The target is a DUF5753 domain-containing protein from Streptomyces.

Target sequence: MAAENGAGTPGSVIREWQSVLAEPSGVIDPALARAAHANPRLSSLFPLISHGSLQFSRCTRPPWSRDVPSLFRRHDGRFSVIRLLETGESGHRYVGVADTAPEAVALLSAALPEDWGPAIEGAADEL

Starting nanobody binder, numbered sequentially: QVQLVESGGGLVQPGRSLRLSCAASGYTFPFPIMAWYRQAPGKQRELVASIILDDDIYYADSVKGRFTISRDNGKNTVYLQMNSLKPEDTAVYYCNVGDYDYWGQGTQVTVSS

A model of the two together, with the target as the first chain:
């Protein structure tokens, strides 16, 4: 049975977060993964690990929605919040940089439209 | 479709240096993320270094302090400067760019006495 958590979070999202939190290679900073998972908005999105970044999709199957900014731990220990696609907003891919994982998560969460809810089962064209 | 051409590999003795290049061509530029991976025989492909935009850089612990990633957006090229090479660095090195699930042929790096 797919368990919905909160406002309809699919079980596949919950399971994928378990995989990310247990990720064995250490490519994603565990503190970053935990901070993102603790955030209710991000934990309801489908997480992806790509090229050293923690990315998020509003759907659970490819093609992914690429409209959520990503989280990246820099080699200097700070965290970047970066858009994967150009938007019309300020014309900049760079949302910000934070000294801690929780601060980076807060920057990302604040950048999400208020009307975006949990990820849906399906692909980006079903959104 | 994106086309990736890796170069700069070779056979070198331990302690020496190599510089890898990856020229990217395709429909959309510049890529937000460019990365180097490596795959040793019998092992899974592993991320070595990535660069997001111009200065957000990741390095695997095994290469920190020895390898440097950089990019030239005017040439759509990503580089990996590999110093103090060890036998454990022996692998085929691949670049990958952005969100595309496409891999080139790679370039062989062999570190052996």
């Amino acid at each position: 049975m797919a368990a919905e958590n909160g406002a309809g979070t699919p079980g596949s999202v919950i399971r994928e977060w378990q995989s990310v939190l247990a990720e064995p290679s250490g490519v994603i900073d565990p503190a970053l993964a935990r901070a993102a998972h603790a955030n209710p908005r991000l934990s309801s999105l489908f997480p992806l690990i790509s090229h050293g970044s923690l990315q998020f999709s509003r759907c659970t199957r490819p093609p992914w929605s690429r409209d959520v900014p990503s989280l990246f731990r820099r080699h200097d220990g700070r965290f970047s919040v970066i858009r994967l696609l150009e938007t019309g907003e300020s014309g900049h891919r760079y949302v910000g940089v934070a000294d801690t994982a929780p601060e980076a998560v807060a920057l990302l969460s604040a950048a999400l439209p208020e009307d975006w809810g949990p990820a849906i089962e399906g692909a980006a064209d079903e959104l | 479709q994106v086309q990736l051409v890796e170069s700069g590999g070779g056979l070198v003795q331990p302690g020496r240096s190599l510089r890898l290049s990856c020229a990217a061509s395709g429909y959309t530029f510049p890529f937000p993320i460019m990365a180097w991976y490596r795959q040793a025989p019998g092992k899974q492909r592993e991320l070595v270094a990535s660069i997001i935009l111009d200065d957000d850089i990741y390095y695997a612990d095994s290469v920190k302090g020895r390898f440097t990633i950089s990019r030239d957006n005017g040439k759509n090229t990503v580089y990996l400067q590999m110093n103090s090479l060890k036998p454990e660095d022996t692998a085929v090195y691949y670049c990958n760019v952005g969100d595309y699930d496409y891999w080139g042929q790679g370039t062989q790096v062999t570190v052996s006495s």

All structures and binding effects described here, however plausible, are computed rather than measured.

## Trial 1: I33->V/A35->L/Y59->G

In the starting binder, the first template, I33 and A35 of CDR1 pack against target H51, while Y59 of CDR2 has no stable contact. Incorporating I33->V/A35->L/Y59->G is predicted to reduce affinity. No reliable pose emerges. The fit around H51 may be disturbed, but the three effects cannot be separated.

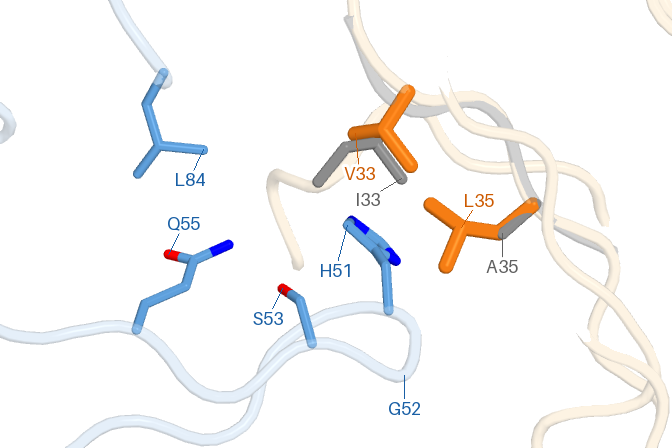
I33->V/A35->L overlaid on the template pose near target H51, with old side chains gray, new ones orange and target residues blue. Throughout, dashed lines are the polar contacts of just the one model drawn; the text follows the consensus of the predictions, so the two can differ.

## Trial 2: I57->P

The backbone of binder I57, in CDR2, hydrogen-bonds to target H75. For binding, I57->P is predicted to be harmful. The binder cannot be placed with confidence. Proline lacks an amide hydrogen and constrains the chain, which probably disrupts this backbone pairing.

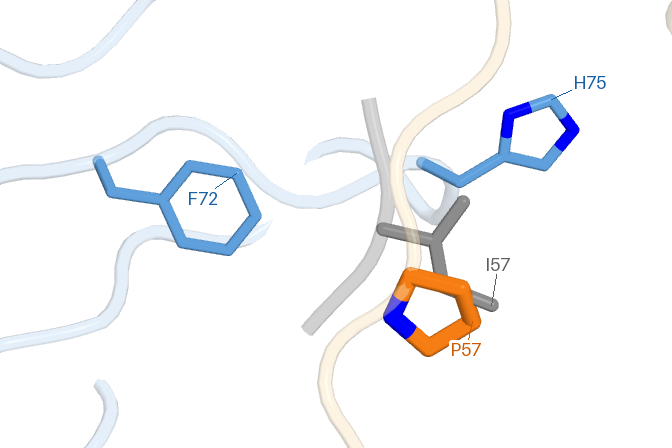
I57->P near target F72 and H75.

## Trial 3: I57->T

Threonine now replaces binder I57, the backbone partner of target H75. Introducing I57->T leaves predicted affinity essentially unchanged, and the template is kept. T57 preserves the bond between the backbones, suggesting that the main chain matters more here than a hydrophobic side chain.

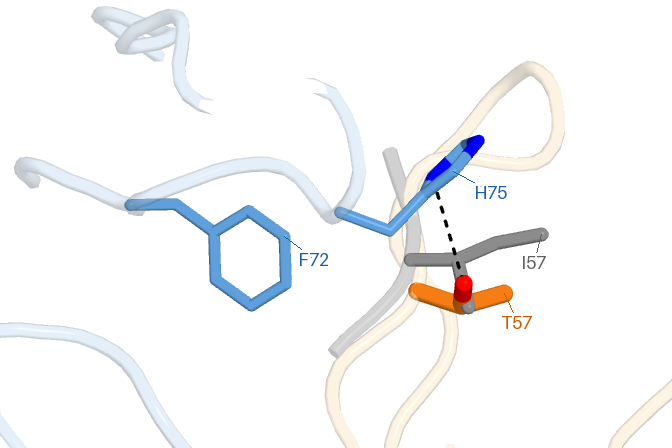
I57->T near target F72 and H75.

## Trial 4: F29->Y

Binder F29, in CDR1, makes no persistent target contact. Incorporating F29->Y is expected to lower affinity. The resulting pose is uncertain, and the contacts do not explain the cost of the added hydroxyl.

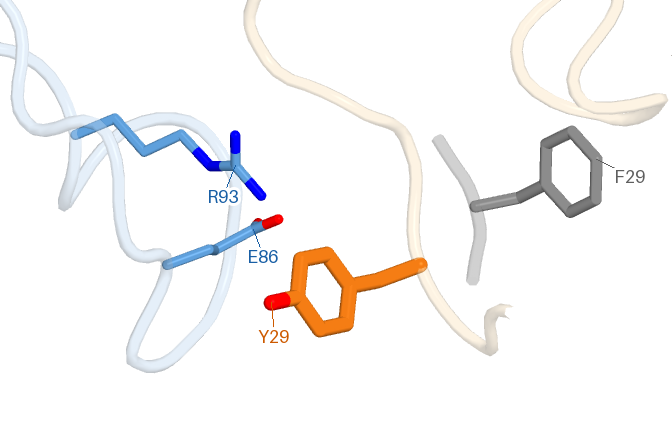
F29->Y with target E86 and R93.

## Trial 5: N96->H

Binder N96, in CDR3, lies against target H51 and hydrogen-bonds to it. For modelled binding, N96->H is detrimental. No dependable pose is found, perhaps because a ring crowds H51 where a compact amide fits.

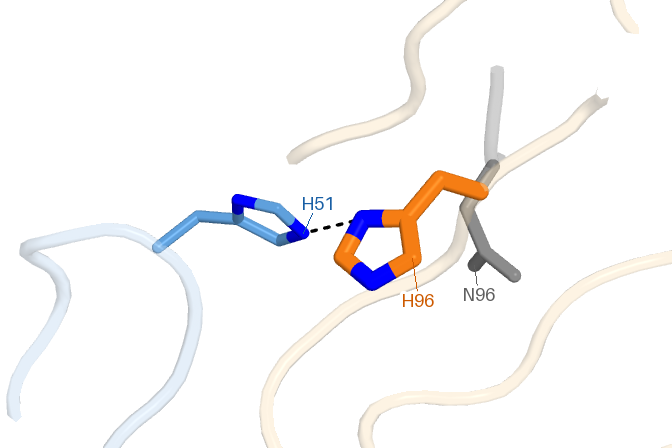
N96->H beside target H51.

## Trial 6: I52->L/I57->T/G98->Y

In CDR2, binder I52 contacts target F72 and I82, and I57 pairs with target H75. In CDR3, the G98 backbone hydrogen-bonds to target H51. Introducing I52->L/I57->T/G98->Y greatly increases predicted affinity, and this variant becomes the template.

Y98 keeps the H51 bond, rests against target R66 and hydrogen-bonds to the backbone of target L84. L52 retains F72, while T57 only grazes F72 and H75. Binder P32 gains contact with L84 and binder D54 forms a salt bridge with target R74, although binder D56 loses target F72 and S80. Tyrosine plausibly covers surface that glycine cannot reach, but this trial isolates no single mutation.

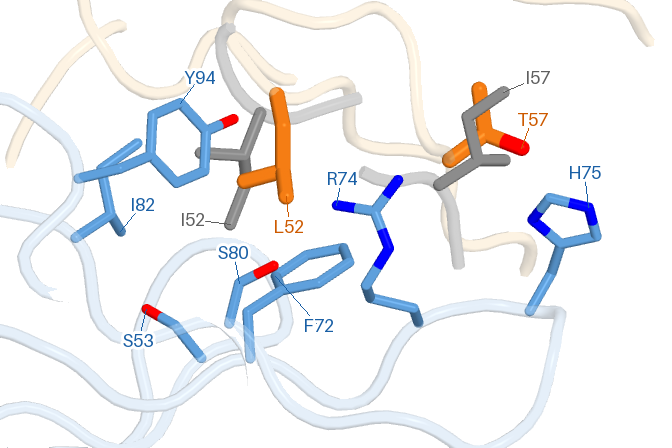
I52->L/I57->T near target F72, H75 and I82.

## Trial 7: D54->G

Binder D54, in CDR2, forms a salt bridge with target R74 and both packs against and hydrogen-bonds to target Y94. Incorporating D54->G is predicted to boost affinity, and the mutation joins the template.

G54 scarcely reaches Y94, and the pose shifts. Binder I33, L53 and D56 gain packing with target L84, H92 and F72, respectively, while some hydrogen bonds to target H51 and H75 disappear. Glycine's flexibility may allow a better overall fit that outweighs the lost polar contacts.

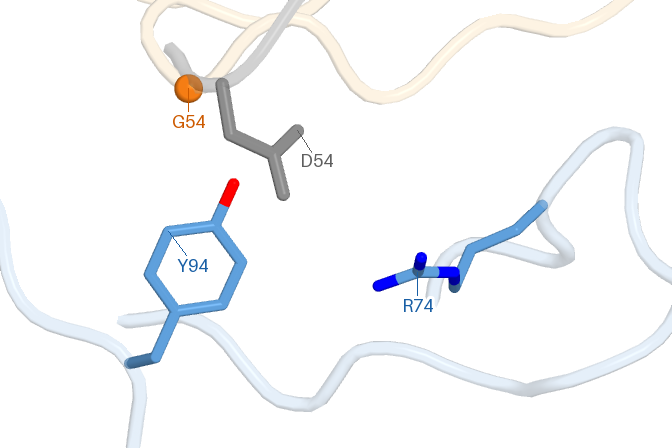
D54->G near target R74 and Y94.

## Trial 8: V97->E

Binder V97, in CDR3, hydrogen-bonds through its backbone to target H51. For binding, V97->E is predicted to be very harmful. No reliable complex emerges. Replacing a branched hydrophobic residue with a charged one may unsettle the loop that presents this backbone.

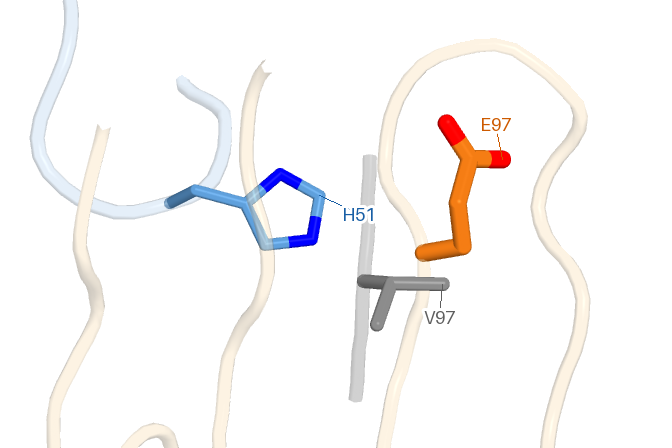
V97->E near target H51.

## Trial 9: I33->L/N96->Y/D99->N

Binder I33 contacts target H51 and L84, binder N96 also touches H51, and D99 of CDR3 forms a salt bridge with target R66. Introducing I33->L/N96->Y/D99->N sharply decreases computed affinity. The pose is unresolved; crowding at H51 and loss of the charge pair could both contribute.

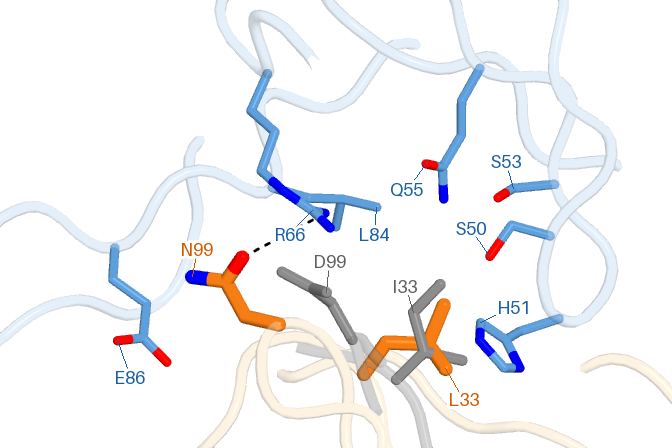
I33->L/D99->N near target H51, R66 and L84.

## Trial 10: Y98->I

Binder Y98 now lies against target L84 and L85. Incorporating Y98->I is expected to reduce affinity substantially. I98 only brushes target S50, H51 and Q55. Hydrophobicity alone seems insufficient, as the shorter side chain misses both leucines.

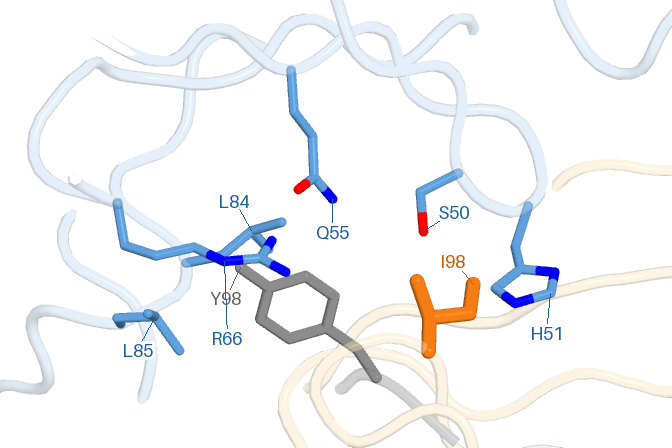
Y98->I with target H51, Q55, L84 and L85.

## Trial 11: P30->N/I33->L/Y58->V

In CDR1, binder P30 has no lasting contact and I33 touches target H51 and L84; in CDR2, Y58 meets target F72. For modelled binding, P30->N/I33->L/Y58->V is strongly detrimental. The binder's placement is uncertain. A looser CDR1 or poorer packing at either site might be responsible.

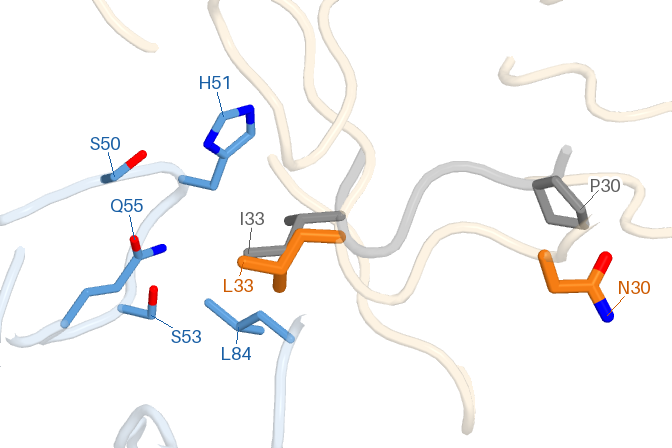
P30->N/I33->L with target H51 and L84.

## Trial 12: Y58->N/Y98->G/D99->N

Binder Y58 contacts target F72, Y98 covers target L84 and L85, and D99 pairs with target R66. Introducing Y58->N/Y98->G/D99->N greatly weakens predicted binding. No credible pose remains, plausibly because two aromatic rings and a charge are removed together.

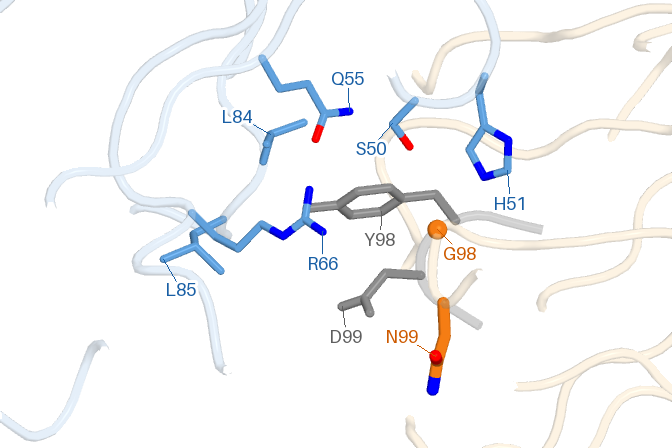
Y98->G/D99->N near target R66, L84 and L85.

## Trial 13: F29->A/L53->W/Y58->D

Binder F29 lacks a steady partner, while L53 and Y58 of CDR2 touch target H92 and F72, respectively. Incorporating F29->A/L53->W/Y58->D is predicted to lower affinity sharply.

In a shifted pose, W53 engages target R83, L85, E86 and R93, and D58 engages target R74 and H75. However, framework Y37 loses its hydrogen bond to target H51, and framework L47 loses its packing there. The new contacts apparently cannot offset a weakened hold on H51.

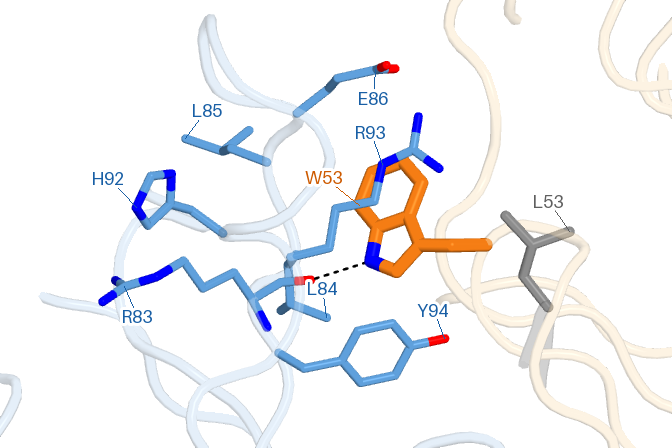
L53->W near target R83, L85, H92 and R93.

## Trial 14: D56->W

Binder D56, in CDR2, nestles against target F72, R74 and Y94, with a salt bridge to R74 and hydrogen bonds to target S80 and Y94. For binding, D56->W is predicted to be highly damaging. The pose shifts and W56 finds no stable partner. Binder Y37 loses target H51, and T57 loses its backbone bond to target H75. A bulky, neutral indole probably cannot substitute in a network organized around a small carboxylate.

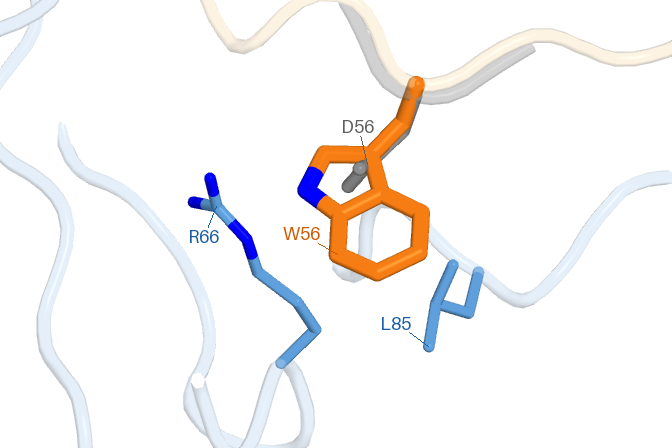
D56->W with target R66 and L85, the template binder overlaid on the new pose.

## Trial 15: P32->I/S50->N/Y98->V

Binder P32, in CDR1, touches target L84, and Y98 touches target L84 and L85. Binder S50, in CDR2, hydrogen-bonds to the backbone of target H51. Introducing P32->I/S50->N/Y98->V greatly decreases computed affinity. No pose is well defined. Valine may fall short of the leucines as isoleucine does, though the other mutations could also contribute.

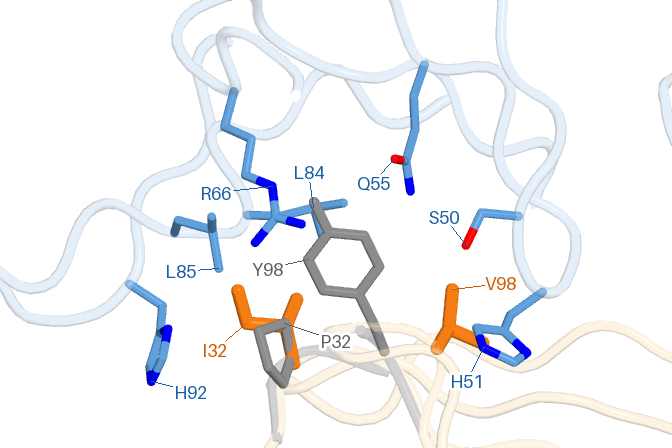
P32->I/Y98->V overlaid on the template pose near target L84 and L85.

## Trial 16: I33->T/L53->Y/N96->R

Binder I33 and N96 flank target H51, I33 also reaches target L84, and L53 meets target H92. Incorporating I33->T/L53->Y/N96->R is expected to reduce affinity severely. The complex cannot be modelled reliably. A long, charged arginine may fit poorly beside H51, but its effect is not isolated.

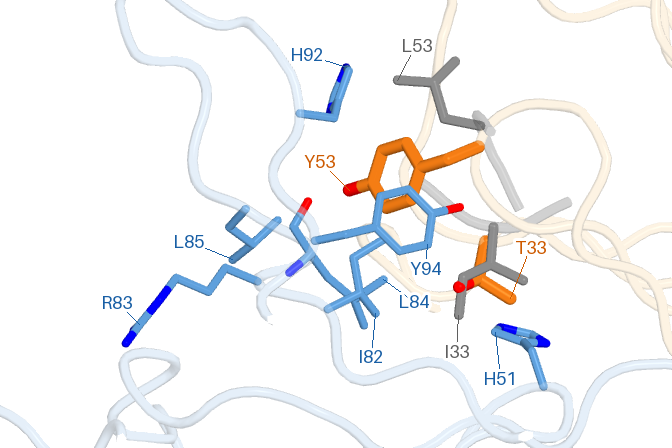
I33->T/L53->Y overlaid on the template pose near target H51, L84 and H92.

## Trial 17: D56->L/Y58->M/D99->Y

Binder D56 and D99 form salt bridges with target R74 and R66, respectively, and Y58 rests on target F72. For modelled binding, D56->L/Y58->M/D99->Y is very unfavorable. L56 contacts target F72 and R74, M58 target G52 and F72, and Y99 target L85. This packing seems a poor exchange for both salt bridges, especially as binder Y37 and T57 also lose their bonds to target H51 and H75.

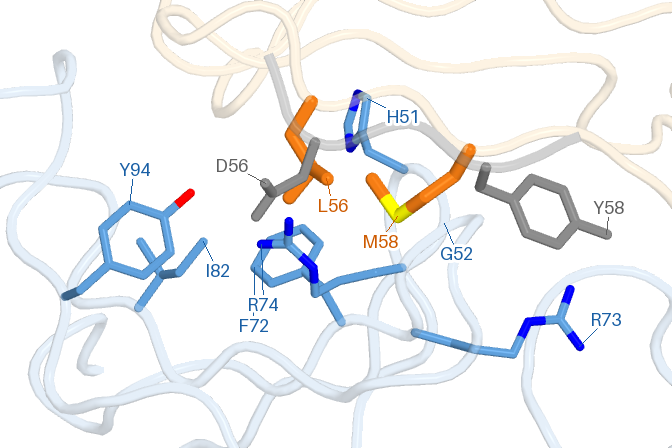
D56->L/Y58->M near target G52, F72 and R74.

## Trial 18: L53->P/G54->S/N96->D

Binder L53 contacts target H92, G54 skims target Y94, and N96 abuts target H51. Introducing L53->P/G54->S/N96->D sharply lowers predicted affinity. No trustworthy pose results. A stiffer CDR2 or an enclosed charge beside H51 could be the cause.

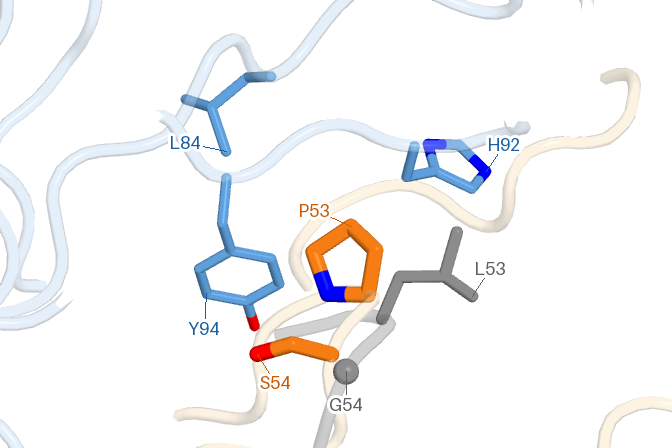
L53->P/G54->S overlaid on the template pose near target H92 and Y94.

## Trial 19: L52->I

Binder L52 packs against target F72 and I82. Incorporating L52->I, which restores the starting residue, is predicted to reduce affinity greatly. I52 keeps both partners and the binder L53 backbone gains a hydrogen bond to target Y94, but binder Y98 loses target L85. Side-chain branching may affect how the binder sits, although these modest changes do not fully explain so large an effect.

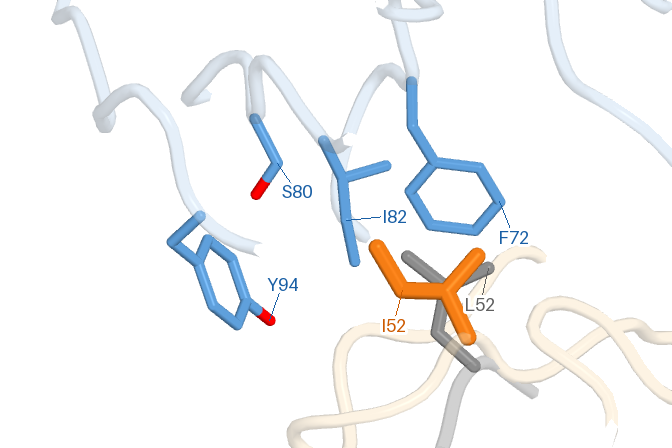
L52->I near target F72, I82 and Y94.

## What the predictions favor

The best design comes from trial 7 and carries I52->L/D54->G/I57->T/G98->Y. Its interface is modelled with confidence, and its predicted binding is far better than that of the starting nanobody.

Final sequence: QVQLVESGGGLVQPGRSLRLSCAASGYTFPFPIMAWYRQAPGKQRELVASILLGDDTYYADSVKGRFTISRDNGKNTVYLQMNSLKPEDTAVYYCNVYDYDYWGQGTQVTVSS

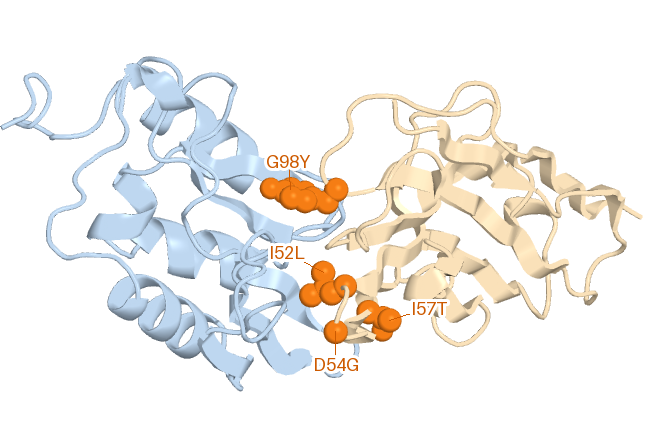
The final complex, with the target pale blue, the binder pale orange and side chains that differ from the start as orange spheres.

The predictions favor a close fit around target H51, built from binder I33, A35, Y37, L47 and a compact N96, with hydrogen bonds from binder Y37, S50 and the V97 backbone. The target's hydrophobic surface is best matched by leucine at binder position 52 against F72 and I82, and by tyrosine at 98 against L84 and L85. Binder Y58 adds aromatic packing at F72. Aspartates at binder positions 56 and 99 complement target R74 and R66, though positions 58 and 99 are tested only in combinations. Glycine is preferred to aspartate at 54, and position 57 accepts isoleucine or threonine, whose backbones can pair with target H75.

The predictions disfavor bulkier residues at binder position 96, proline at 57, glutamate at 97, smaller side chains at 98, isoleucine at 52 and loss of the carboxylate at 56. They also argue against gaining peripheral contacts at the expense of the hold on target H51.